# Mutating an antibody Fv against a DUF2384 domain-containing protein from Nevskiales

Target sequence: MMQLKDDSRPATISPVKFASALDYQLQDFAALAHVHRNTVRNNPNSPDLQRFMRDSVRVLQAAADLRGSVGDALFWFRNHPIRDFDRKTADLLVSEGKTDAVLGYLDSLEAGATG

Starting Fv, with VH and VL each numbered sequentially: VH: EVQLQESGPSLVKPSQTLSLTCSVTGDSRSIYVWSWIRKFPGNKLEYMGYINSDGNTYYHPSLKSRISITRDTSKNQYYLQLNSVTTEDTATYYCASAGRRVWGAGTTVTVSS VL: DIVLTQSPATLSVTPGDSVSLSCRASQSVIGLLHWYQQKSHESPRLLIKYADYLISGIPSRFSGSGSGTDFTLSINSVETEDFGMYFCQQNDEFPYTFGGGTKLEIK

Folding the sequences together gives this model.
Amino acid sequence: MMQLKDDSRPATISPVKFASALDYQLQDFAALAHVHRNTVRNNPNSPDLQRFMRDSVRVLQAAADLRGSVGDALFWFRNHPIRDFDRKTADLLVSEGKTDAVLGYLDSLEAGATG
Amino acid sequence: EVQLQESGPSLVKPSQTLSLTCSVTGDSRSIYVWSWIRKFPGNKLEYMGYINSDGNTYYHPSLKSRISITRDTSKNQYYLQLNSVTTEDTATYYCASAGRRVWGAGTTVTVSS
Amino acid sequence: DIVLTQSPATLSVTPGDSVSLSCRASQSVIGLLHWYQQKSHESPRLLIKYADYLISGIPSRFSGSGSGTDFTLSINSVETEDFGMYFCQQNDEFPYTFGGGTKLEIK
């Protein structure tokens, strides 16, 4: 997994590194995390912001395990409409609190539930 | 459902090459990364390395000079070679999906004269 | 390499007891920490991914918690089928590593 940890607080995720890896604009990132854009700048340890980023990293790692590339997982997370979830992208589903549903979907693909 | 089965010799002499095959059955179209993991006597597990969908390999640094992971996608098989084995390579060898949700049954290899 | 230290090495309990198994990482793995069970003569079985995501088909008496460096696997009301080895594993940073294991055995 690419390095997303905050250099000064390694138990947390850096919003700057996270947004850069996913190529988010500040407004879109803040909306997905359900925080004001000022929170992203001024309170990187916000519980809501950290929850969104931690859940996103879990989904990203699961996707990277299947796809074999962190780059492909990043593109998929932000851009790929998932048919079983009303064509929503994974980042939107995480924003909606459906992280476990996305993880279950990815787990079912790995376990061969569809085959 | 996806199933994995390891095959190969159970006894290998020191200095020889250990060669194992992982055969994959079931619908594995959504799984692009395959790994080899071994368990030593004494219950110590080691993640040996993996091969991804574009054929790139990533190896544990301690094995990098001796290990090769390859594949034949037409046979849906994945291979481990470990050169110049010693008795310290005695272990049970597993293949697994990268998410480690699916594991083979494991094959025990003893390295002995 | 990230070292995962599991404690205790052996845990002797009576069926029905509730237990907690510890895994400590030498540096933060955020929450990319997974738990496996391995019984004698079987392959490892994935129980929990990402610290707290229970794998489908695993009994609800298993749960996980933790983030950063300190992680716990909990088993409420141990059953006789639960005895065996338990391993934690991280995939935050390559090489991916396993803990040394905790043996859960009948008292």
């Amino acid at each position: 997994m690419m390095q997303l940890k905050d250099d000064s607080r390694p138990a947390t995720i850096s919003p700057v590194k996270f947004a850069s890896a996913l190529d988010y604009q500040l407004q879109d990132f803040a909306a997905l995390a359900h925080v004001h854009r000022n929170t992203v700048r001024n309170n990187p340890n916000s519980p809501d912001l950290q929850r969104f980023m931690r859940d996103s990293v879990r989904v990203l790692q699961a996707a990277a395990d299947l796809r074999g590339s962190v780059g492909d997982a990043l593109f998929w997370f932000r851009n790929h409409p998932i048919r079983d979830f009303d064509r929503k992208t994974a980042d939107l589903l995480v924003s909606e609190g459906k992280t476990d549903a996305v993880l279950g979907y990815l787990d079912s693909l790995e376990a061969g539930a569809t085959g | 459902e996806v199933q994995l089965q390891e095959s190969g010799p159970s006894l290998v002499k020191p200095s020889q090459t250990l060669s194992l095959t992982c055969s994959v059955t079931g619908d594995s179209r959504s799984i692009y990364v395959w790994s080899w993991i071994r368990k030593f006597p004494g219950n110590k597990l080691e993640y040996m390395g993996y091969i991804n969908s574009d054929g790139n390999t990533y190896y544990h640094p301690s094995l990098k000079s001796r290990i090769s992971i390859t594949r034949d996608t037409s046979k849906n098989q994945y291979y481990l070679q470990l050169n110049s084995v010693t008795t310290e390579d005695t272990a049970t060898y597993y293949c697994a999906s990268a998410g480690r949700r699916v594991w083979g049954a494991g094959t025990t290899v003893t390295v002995s004269s | 390499d990230i070292v995962l230290t599991q404690s205790p090495a052996t845990l002797s309990v009576t069926p029905g007891d509730s237990v907690s198994l510890s895994c400590r990482a030498s540096q933060s793995v955020i929450g990319l920490l997974h738990w496996y069970q391995q019984k004698s003569h079987e392959s490892p079985r994935l129980l929990i991914k990402y610290a707290d995501y229970l794998i489908s088909g695993i009994p609800s008496r298993f749960s996980g918690s933790g983030s950063g460096t300190d992680f716990t696997l909990s088993i409420n009301s141990v059953e006789t089928e639960d005895f065996g080895m338990y391993f934690c594993q991280q995939n935050d940073e390559f090489p991916y590593t396993f803990g040394g294991g905790t043996k859960l055995e009948i008292k």

All structures and binding outcomes here are computer predictions, not measurements.

## The loops facing target residues 61 to 68

What happens when VL Asn91, in CDR-L3, is mutated to Trp?

Result: Predicted affinity is much lower than for the starting design, which remains the working design. Asn91 rests against target Gln61, whereas the mutant cannot be placed reliably on the target. The large indole ring probably does not fit.

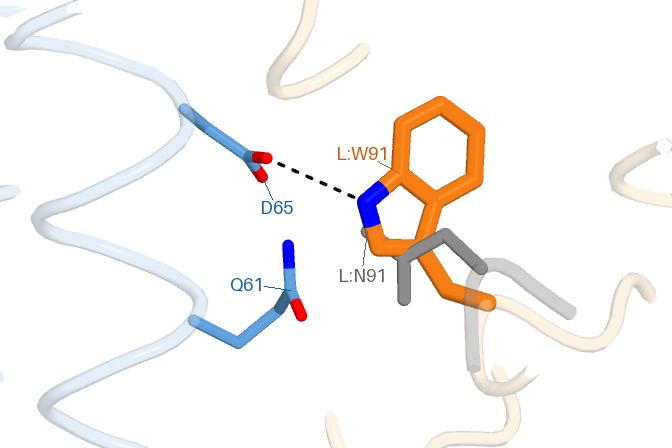
VL Asn91 to Trp beside target Gln61 and Asp65, with the old side chain gray, the new one orange and target residues blue. Here and below, any dashes link polar atoms that lie close in one sampled model; only those that persist from model to model count as bonds in the text.

How does VH Asn52 to Leu, in CDR-H2, fare?

Result: It is predicted to be severely damaging. Asn52 lies against target Gly68 and hydrogen bonds to its backbone. Leucine is similar in size but cannot make that bond, which may be why no dependable complex emerges.

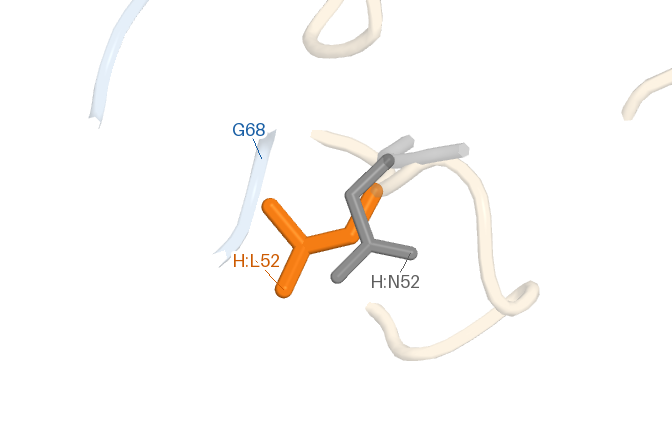
VH Asn52 to Leu beside target Gly68.

What is the effect of VH Ala98 to Tyr, in CDR-H3?

Result: The mutant underperforms greatly in silico. Alanine's methyl group sits against target Asp65, and with tyrosine the binding arrangement becomes uncertain. There seems to be little spare room here.

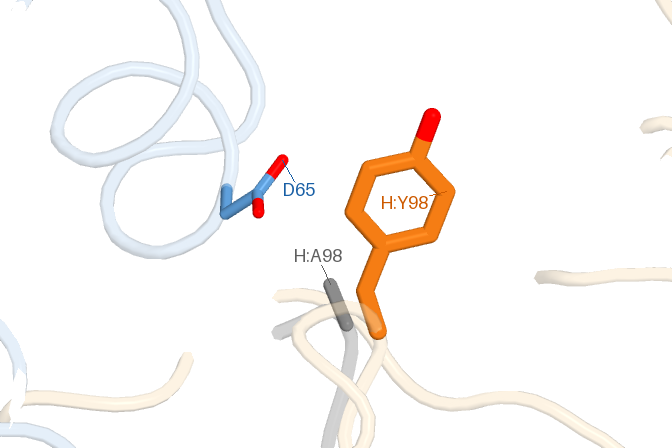
VH Ala98 to Tyr beside target Asp65.

What follows from VH Tyr32 to Asn, in CDR-H1?

Result: The mutation is predicted to be advantageous and enters the working design. Tyr32 leans on target Leu66 and Arg67, with a main-chain hydrogen bond to Leu66. Asparagine keeps that bond and the Arg67 contact, and trades the Leu66 packing for a side-chain bond to its backbone. A smaller, polar residue may suit this exposed backbone better than a ring. Elsewhere, VH Ser30 gains a bond to the target Leu109 backbone, while VL Ser28 loses one to target Pro10.

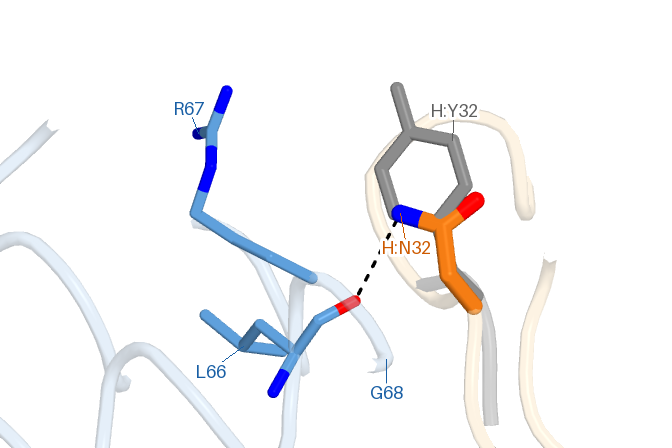
VH Tyr32 to Asn beside target Leu66, Arg67 and Gly68.

How does VH Ser53 to Tyr, in CDR-H2, compare?

Result: It is expected to reduce affinity sharply. Serine hydrogen bonds to the backbone of target Arg67, and the mutant has no trustworthy pose. Tyrosine also carries a hydroxyl, but probably holds it too far out and crowds the site.

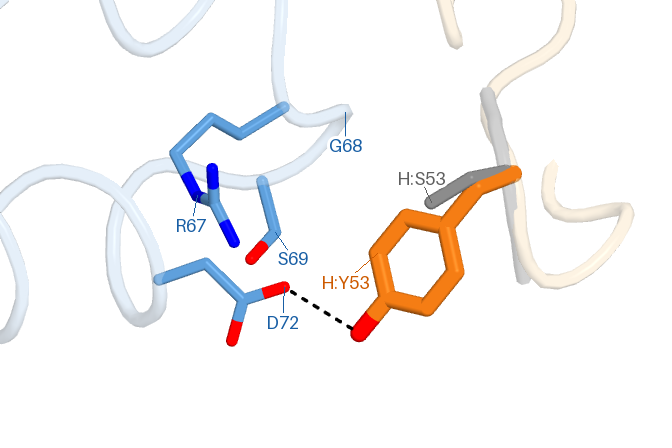
VH Ser53 to Tyr beside target Arg67, Gly68, Ser69 and Asp72.

## The target's N-terminal stretch and the heavy-chain loops

What happens when VH Ala98 to Val is paired with VL Ile30 to Phe, in CDR-L1?

Result: The pair is predicted to be strongly deleterious. Ala98 meets target Asp65, and Ile30 nestles among target Lys5, Ile13 and Arg54. Both replacements add bulk, so crowding could explain the failure to dock convincingly, but neither can be blamed individually.

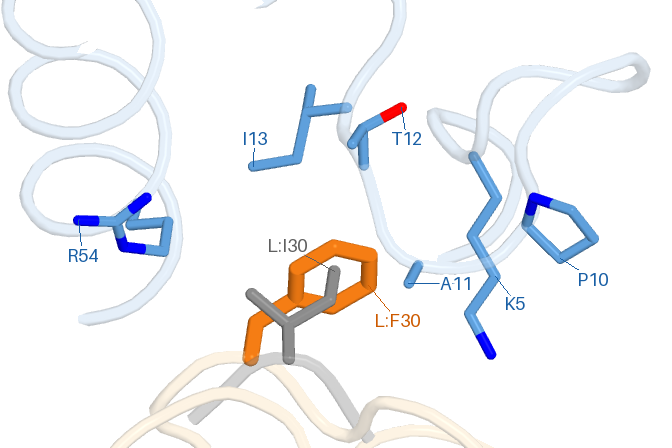
VL Ile30 to Phe among target Lys5, Pro10, Ile13 and Arg54.

What does VL Glu93 to Trp, in CDR-L3, do?

Result: Predicted affinity is lower. Glu93 has no consistent partner, and tryptophan only grazes target Met2. VL Tyr50 gains a hydrogen bond to target Arg58 but loses its packing on target Gln61 and Ala62, and the VH Ser30 bond disappears. The ring seems to unsettle the interface while burying little surface.

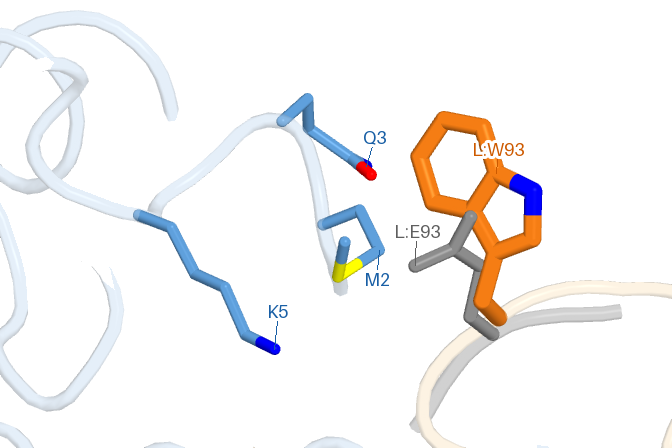
VL Glu93 to Trp near target Met2, Gln3 and Lys5.

How does VH Asn52 to Met fare?

Result: The mutant is predicted to bind far more weakly, and its position on the target is unresolved. Methionine is more flexible than leucine, but likewise cannot replace asparagine's bond to target Gly68. Both outcomes suggest a need for a polar group.

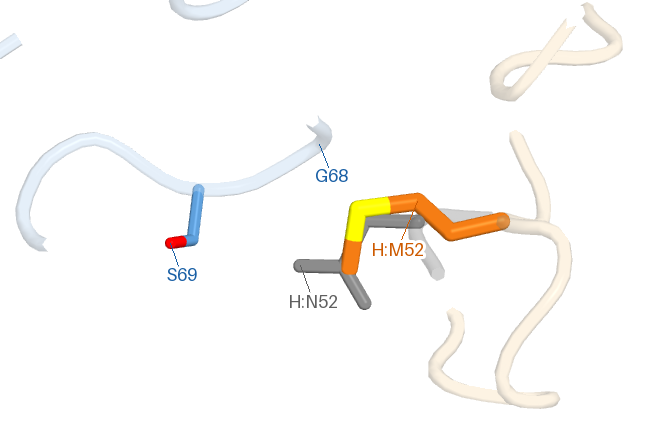
VH Asn52 to Met beside target Gly68 and Ser69.

What comes of VH Gly99 to Val with VH Arg101 to Leu, both in CDR-H3?

Result: This mutant underperforms in silico. Both positions keep their backbone bonds to target Glu110, but Leu101 lacks arginine's salt bridge to target Asp107 and its contact with target Ala111. VH Arg100 also loses its bridge to target Asp65. New contacts from VH Val2 and Ala98 do not compensate. Losing charge pairs on an acidic surface is a plausible cause, though Val99 may contribute.

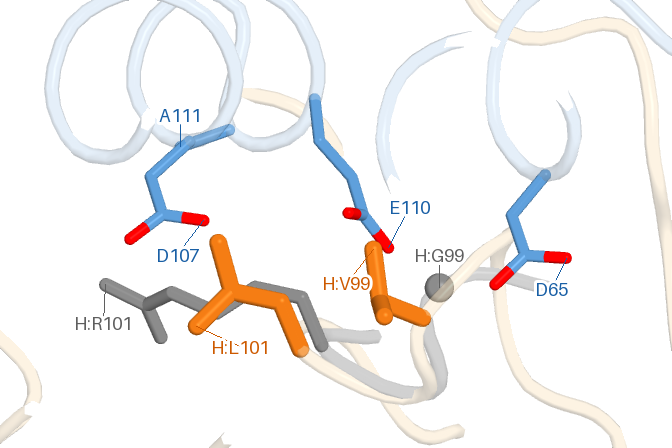
VH Gly99 to Val and Arg101 to Leu near target Asp65, Asp107, Glu110 and Ala111.

What is the effect of VL Ile30 to Glu?

Result: It is predicted to be highly damaging, with no credible complex. Target Lys5 and Arg54 might seem good partners for an acid, but isoleucine probably packs on their hydrocarbon stems, as well as on target Ile13. A carboxylate would be costly to bury there.

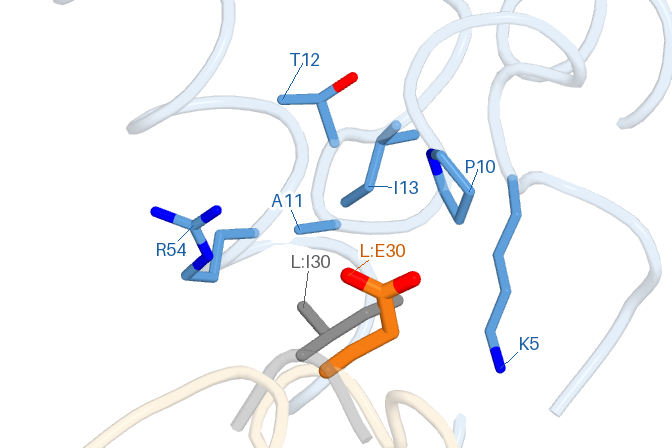
VL Ile30 to Glu among target Lys5, Pro10, Ile13 and Arg54.

What happens with VH Ser30 to His, in CDR-H1?

Result: The mutation is expected to enhance affinity and is carried forward. Histidine still touches target Leu109 but gives up serine's bond to its backbone, so the local contacts do not explain the gain. Distant shifts may matter: VH Val2 bonds to target Ala111 and VL Ser28 to target Pro10, although VL Asn91 loses a bond to target Asp65.

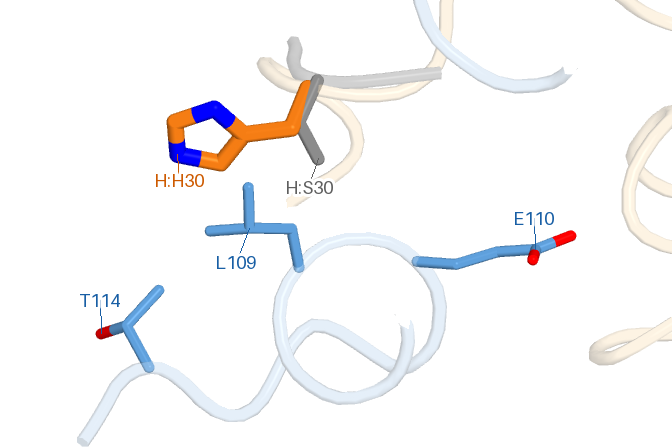
VH Ser30 to His near target Leu109, Glu110 and Thr114.

## The region around target Gln61 and Asp65

How does VL Tyr96 to Arg, in CDR-L3, compare?

Result: Predicted affinity is lower. Tyrosine only brushes target Met1, whereas arginine forms a salt bridge with target Asp65. However, VL Tyr50 loses its bond to target Ala62, VL Asn91 its packing on target Gln61, and VL Asp92 its backbone bond to target Met1. With these neighbors, the bridge apparently costs more than it brings.

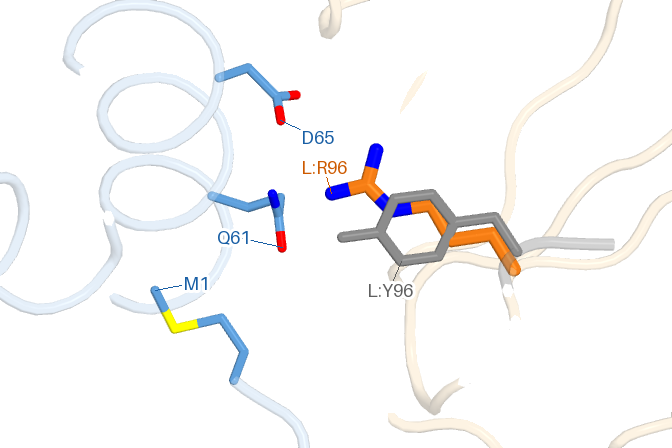
VL Tyr96 to Arg near target Met1, Gln61 and Asp65.

What does VL Asn91 to Ser do?

Result: It is predicted to be severely deleterious, and no reliable pose is found. Serine may be too small to fill the space asparagine occupies beside target Gln61. Given the tryptophan outcome, this position seems to prefer an intermediate size.

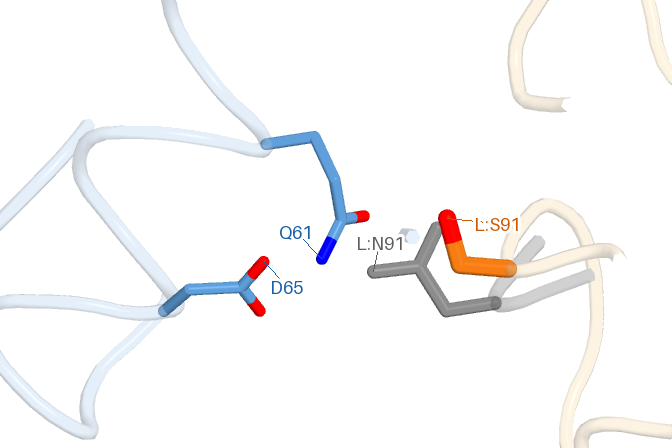
VL Asn91 to Ser beside target Gln61 and Asp65.

What follows from VH Arg100 to Gly, in CDR-H3?

Result: The mutant outperforms in silico and becomes the working design. Glycine keeps the backbone bond to target Glu110 but gives up the salt bridge to target Asp65. VL Lys49 now pairs with that aspartate, and VL Glu93 bonds to target Gln3. The arginine's charge seems replaceable, and glycine may let the loop settle more easily.

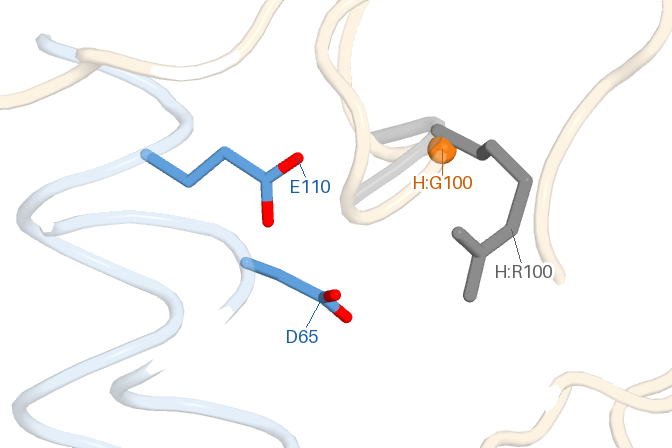
VH Arg100 to Gly near target Asp65 and Glu110.

How does VL Leu32 to Val, in CDR-L1, fare alongside VL Ile55 to Asp, in CDR-L2?

Result: Together they are expected to reduce affinity greatly. Leu32 reaches target Val57 and Gln61, but the shorter valine reaches only Gln61. Ile55 scarcely meets target Asp107, and Asp55 puts a like charge beside it. The salt bridges from VH Arg101 to target Asp107 and VL Lys49 to target Asp65 also vanish. Poorer packing and repulsion could both contribute.

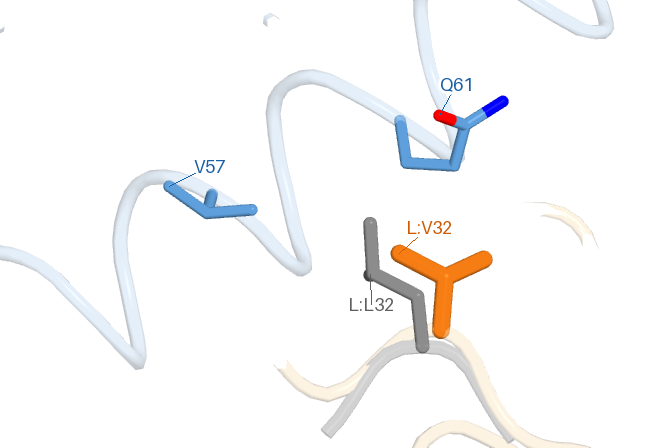
VL Leu32 to Val beside target Val57 and Gln61.

What happens when VL Asn91 to Val is combined with VL Tyr96 to Arg?

Result: The combination is predicted to be beneficial, and both mutations join the working design. Val91 touches target Gln61 more lightly than asparagine does, while Arg96 replaces tyrosine's glancing contacts with a salt bridge to target Asp65. VL Lys49 switches to target Glu110, VL Glu93 moves from target Gln3 to pair with target Lys5, and VL Leu32 shifts from target Gln61 to Arg58.

Arg96 underperformed earlier, but beside Asn91 and with VH Arg100 also bound to Asp65. Valine may accommodate it better, or removing Arg100 may have freed its partner. The mutants do not separate these explanations.

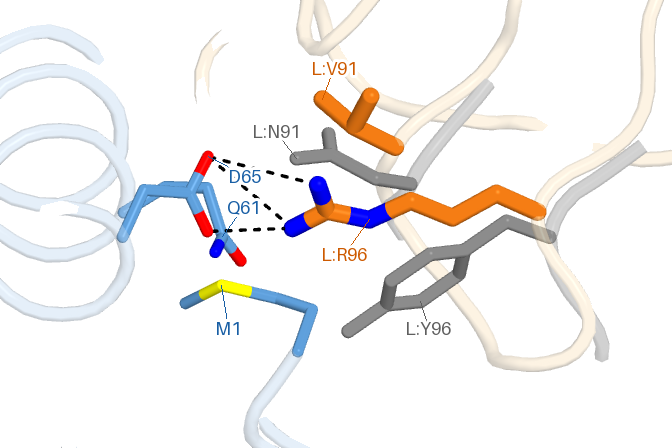
VL Asn91 to Val and Tyr96 to Arg near target Met1, Gln61 and Asp65.

## CDR-L1 and CDR-H1

What is the effect of VL Leu32 to Asn?

Result: Predicted affinity is far lower. Leucine packs against target Met1, Val57 and Arg58, whereas asparagine only skims Val57 and Gln61. As the valine mutant also hints, this patch seems to need a hydrophobic side chain with leucine's reach.

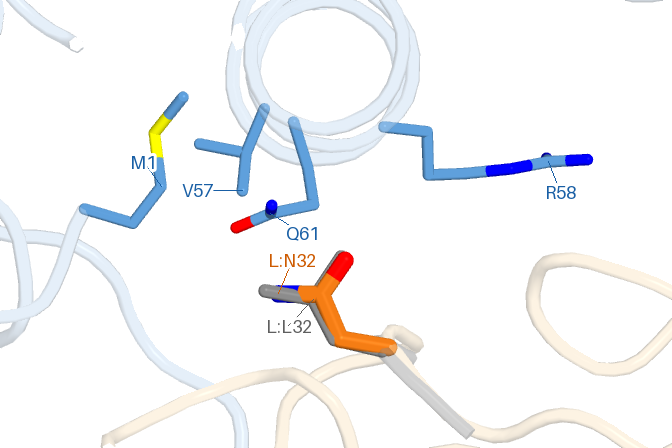
VL Leu32 to Asn among target Met1, Val57, Arg58 and Gln61.

How does VH Asn32 to Glu with VL Ile30 to Leu compare?

Result: The pair is predicted to be neutral, and the working design is unchanged. Glu32 keeps the main-chain bond to target Leu66 and the contact with target Arg67, but lacks asparagine's side-chain bond. Leu30 retains target Lys5 and Ile13 while losing Arg54. The lost contacts appear dispensable, although opposing effects could be canceling.

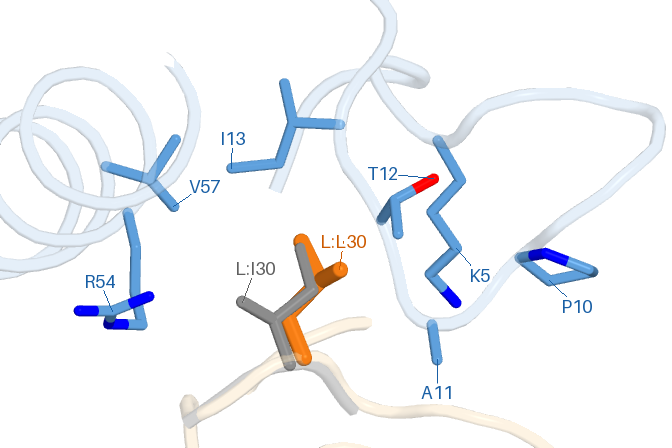
VL Ile30 to Leu among target Lys5, Ile13, Arg54 and Val57.

## The whole interface

The best design carries VH Ser30 to His, Tyr32 to Asn and Arg100 to Gly, plus VL Asn91 to Val and Tyr96 to Arg. Its predicted affinity is far higher than that of the starting design, and its interface is modelled with confidence.

Final sequence: VH: EVQLQESGPSLVKPSQTLSLTCSVTGDSRHINVWSWIRKFPGNKLEYMGYINSDGNTYYHPSLKSRISITRDTSKNQYYLQLNSVTTEDTATYYCASAGGRVWGAGTTVTVSS VL: DIVLTQSPATLSVTPGDSVSLSCRASQSVIGLLHWYQQKSHESPRLLIKYADYLISGIPSRFSGSGSGTDFTLSINSVETEDFGMYFCQQVDEFPRTFGGGTKLEIK

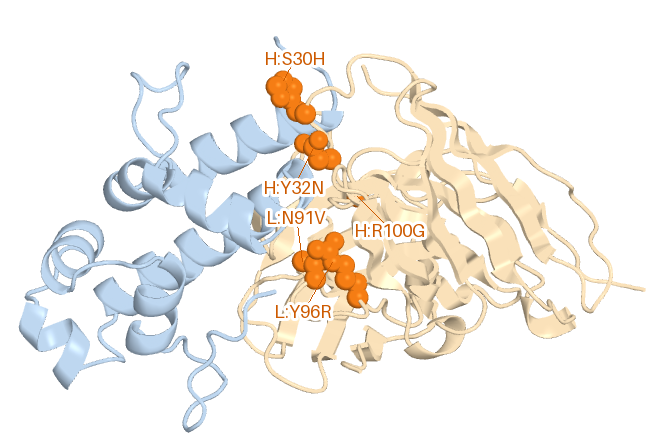
The final complex, with the target pale blue, the binder pale orange and side chains that differ from the start as orange spheres.

The predictions favor a binder that meets the target's acidic residues with well-placed positive charges: VH Arg101 at Asp107, VL Lys49 at Glu110 and, given suitable neighbors, VL Arg96 at Asp65. CDR-H3 also holds target Glu110 through its backbone, with glycines at VH 99 and 100. Along the target backbone from Leu66 to Gly68, polar side chains are favored, notably asparagine at VH 52 and asparagine or perhaps glutamate at VH 32.

On the light chain, the predictions favor aliphatic packing: isoleucine or perhaps leucine at VL 30 against target Lys5 and Ile13, and leucine at VL 32 against target Val57. The best design also has VL Asp92 and Glu93 paired with target Lys5. VL Tyr50, Asp52 and Tyr53 cover the target helices around Arg58 and Leu103, though they remain untested by mutation.

The predictions argue against large aromatics at VH 53, VH 98, VL 91 and VL 93, hydrophobic replacements at VH 52, and serine at VL 91. They also disfavor an acid at VL 30, a short polar residue at VL 32 and, less certainly, a negative charge beside target Asp107.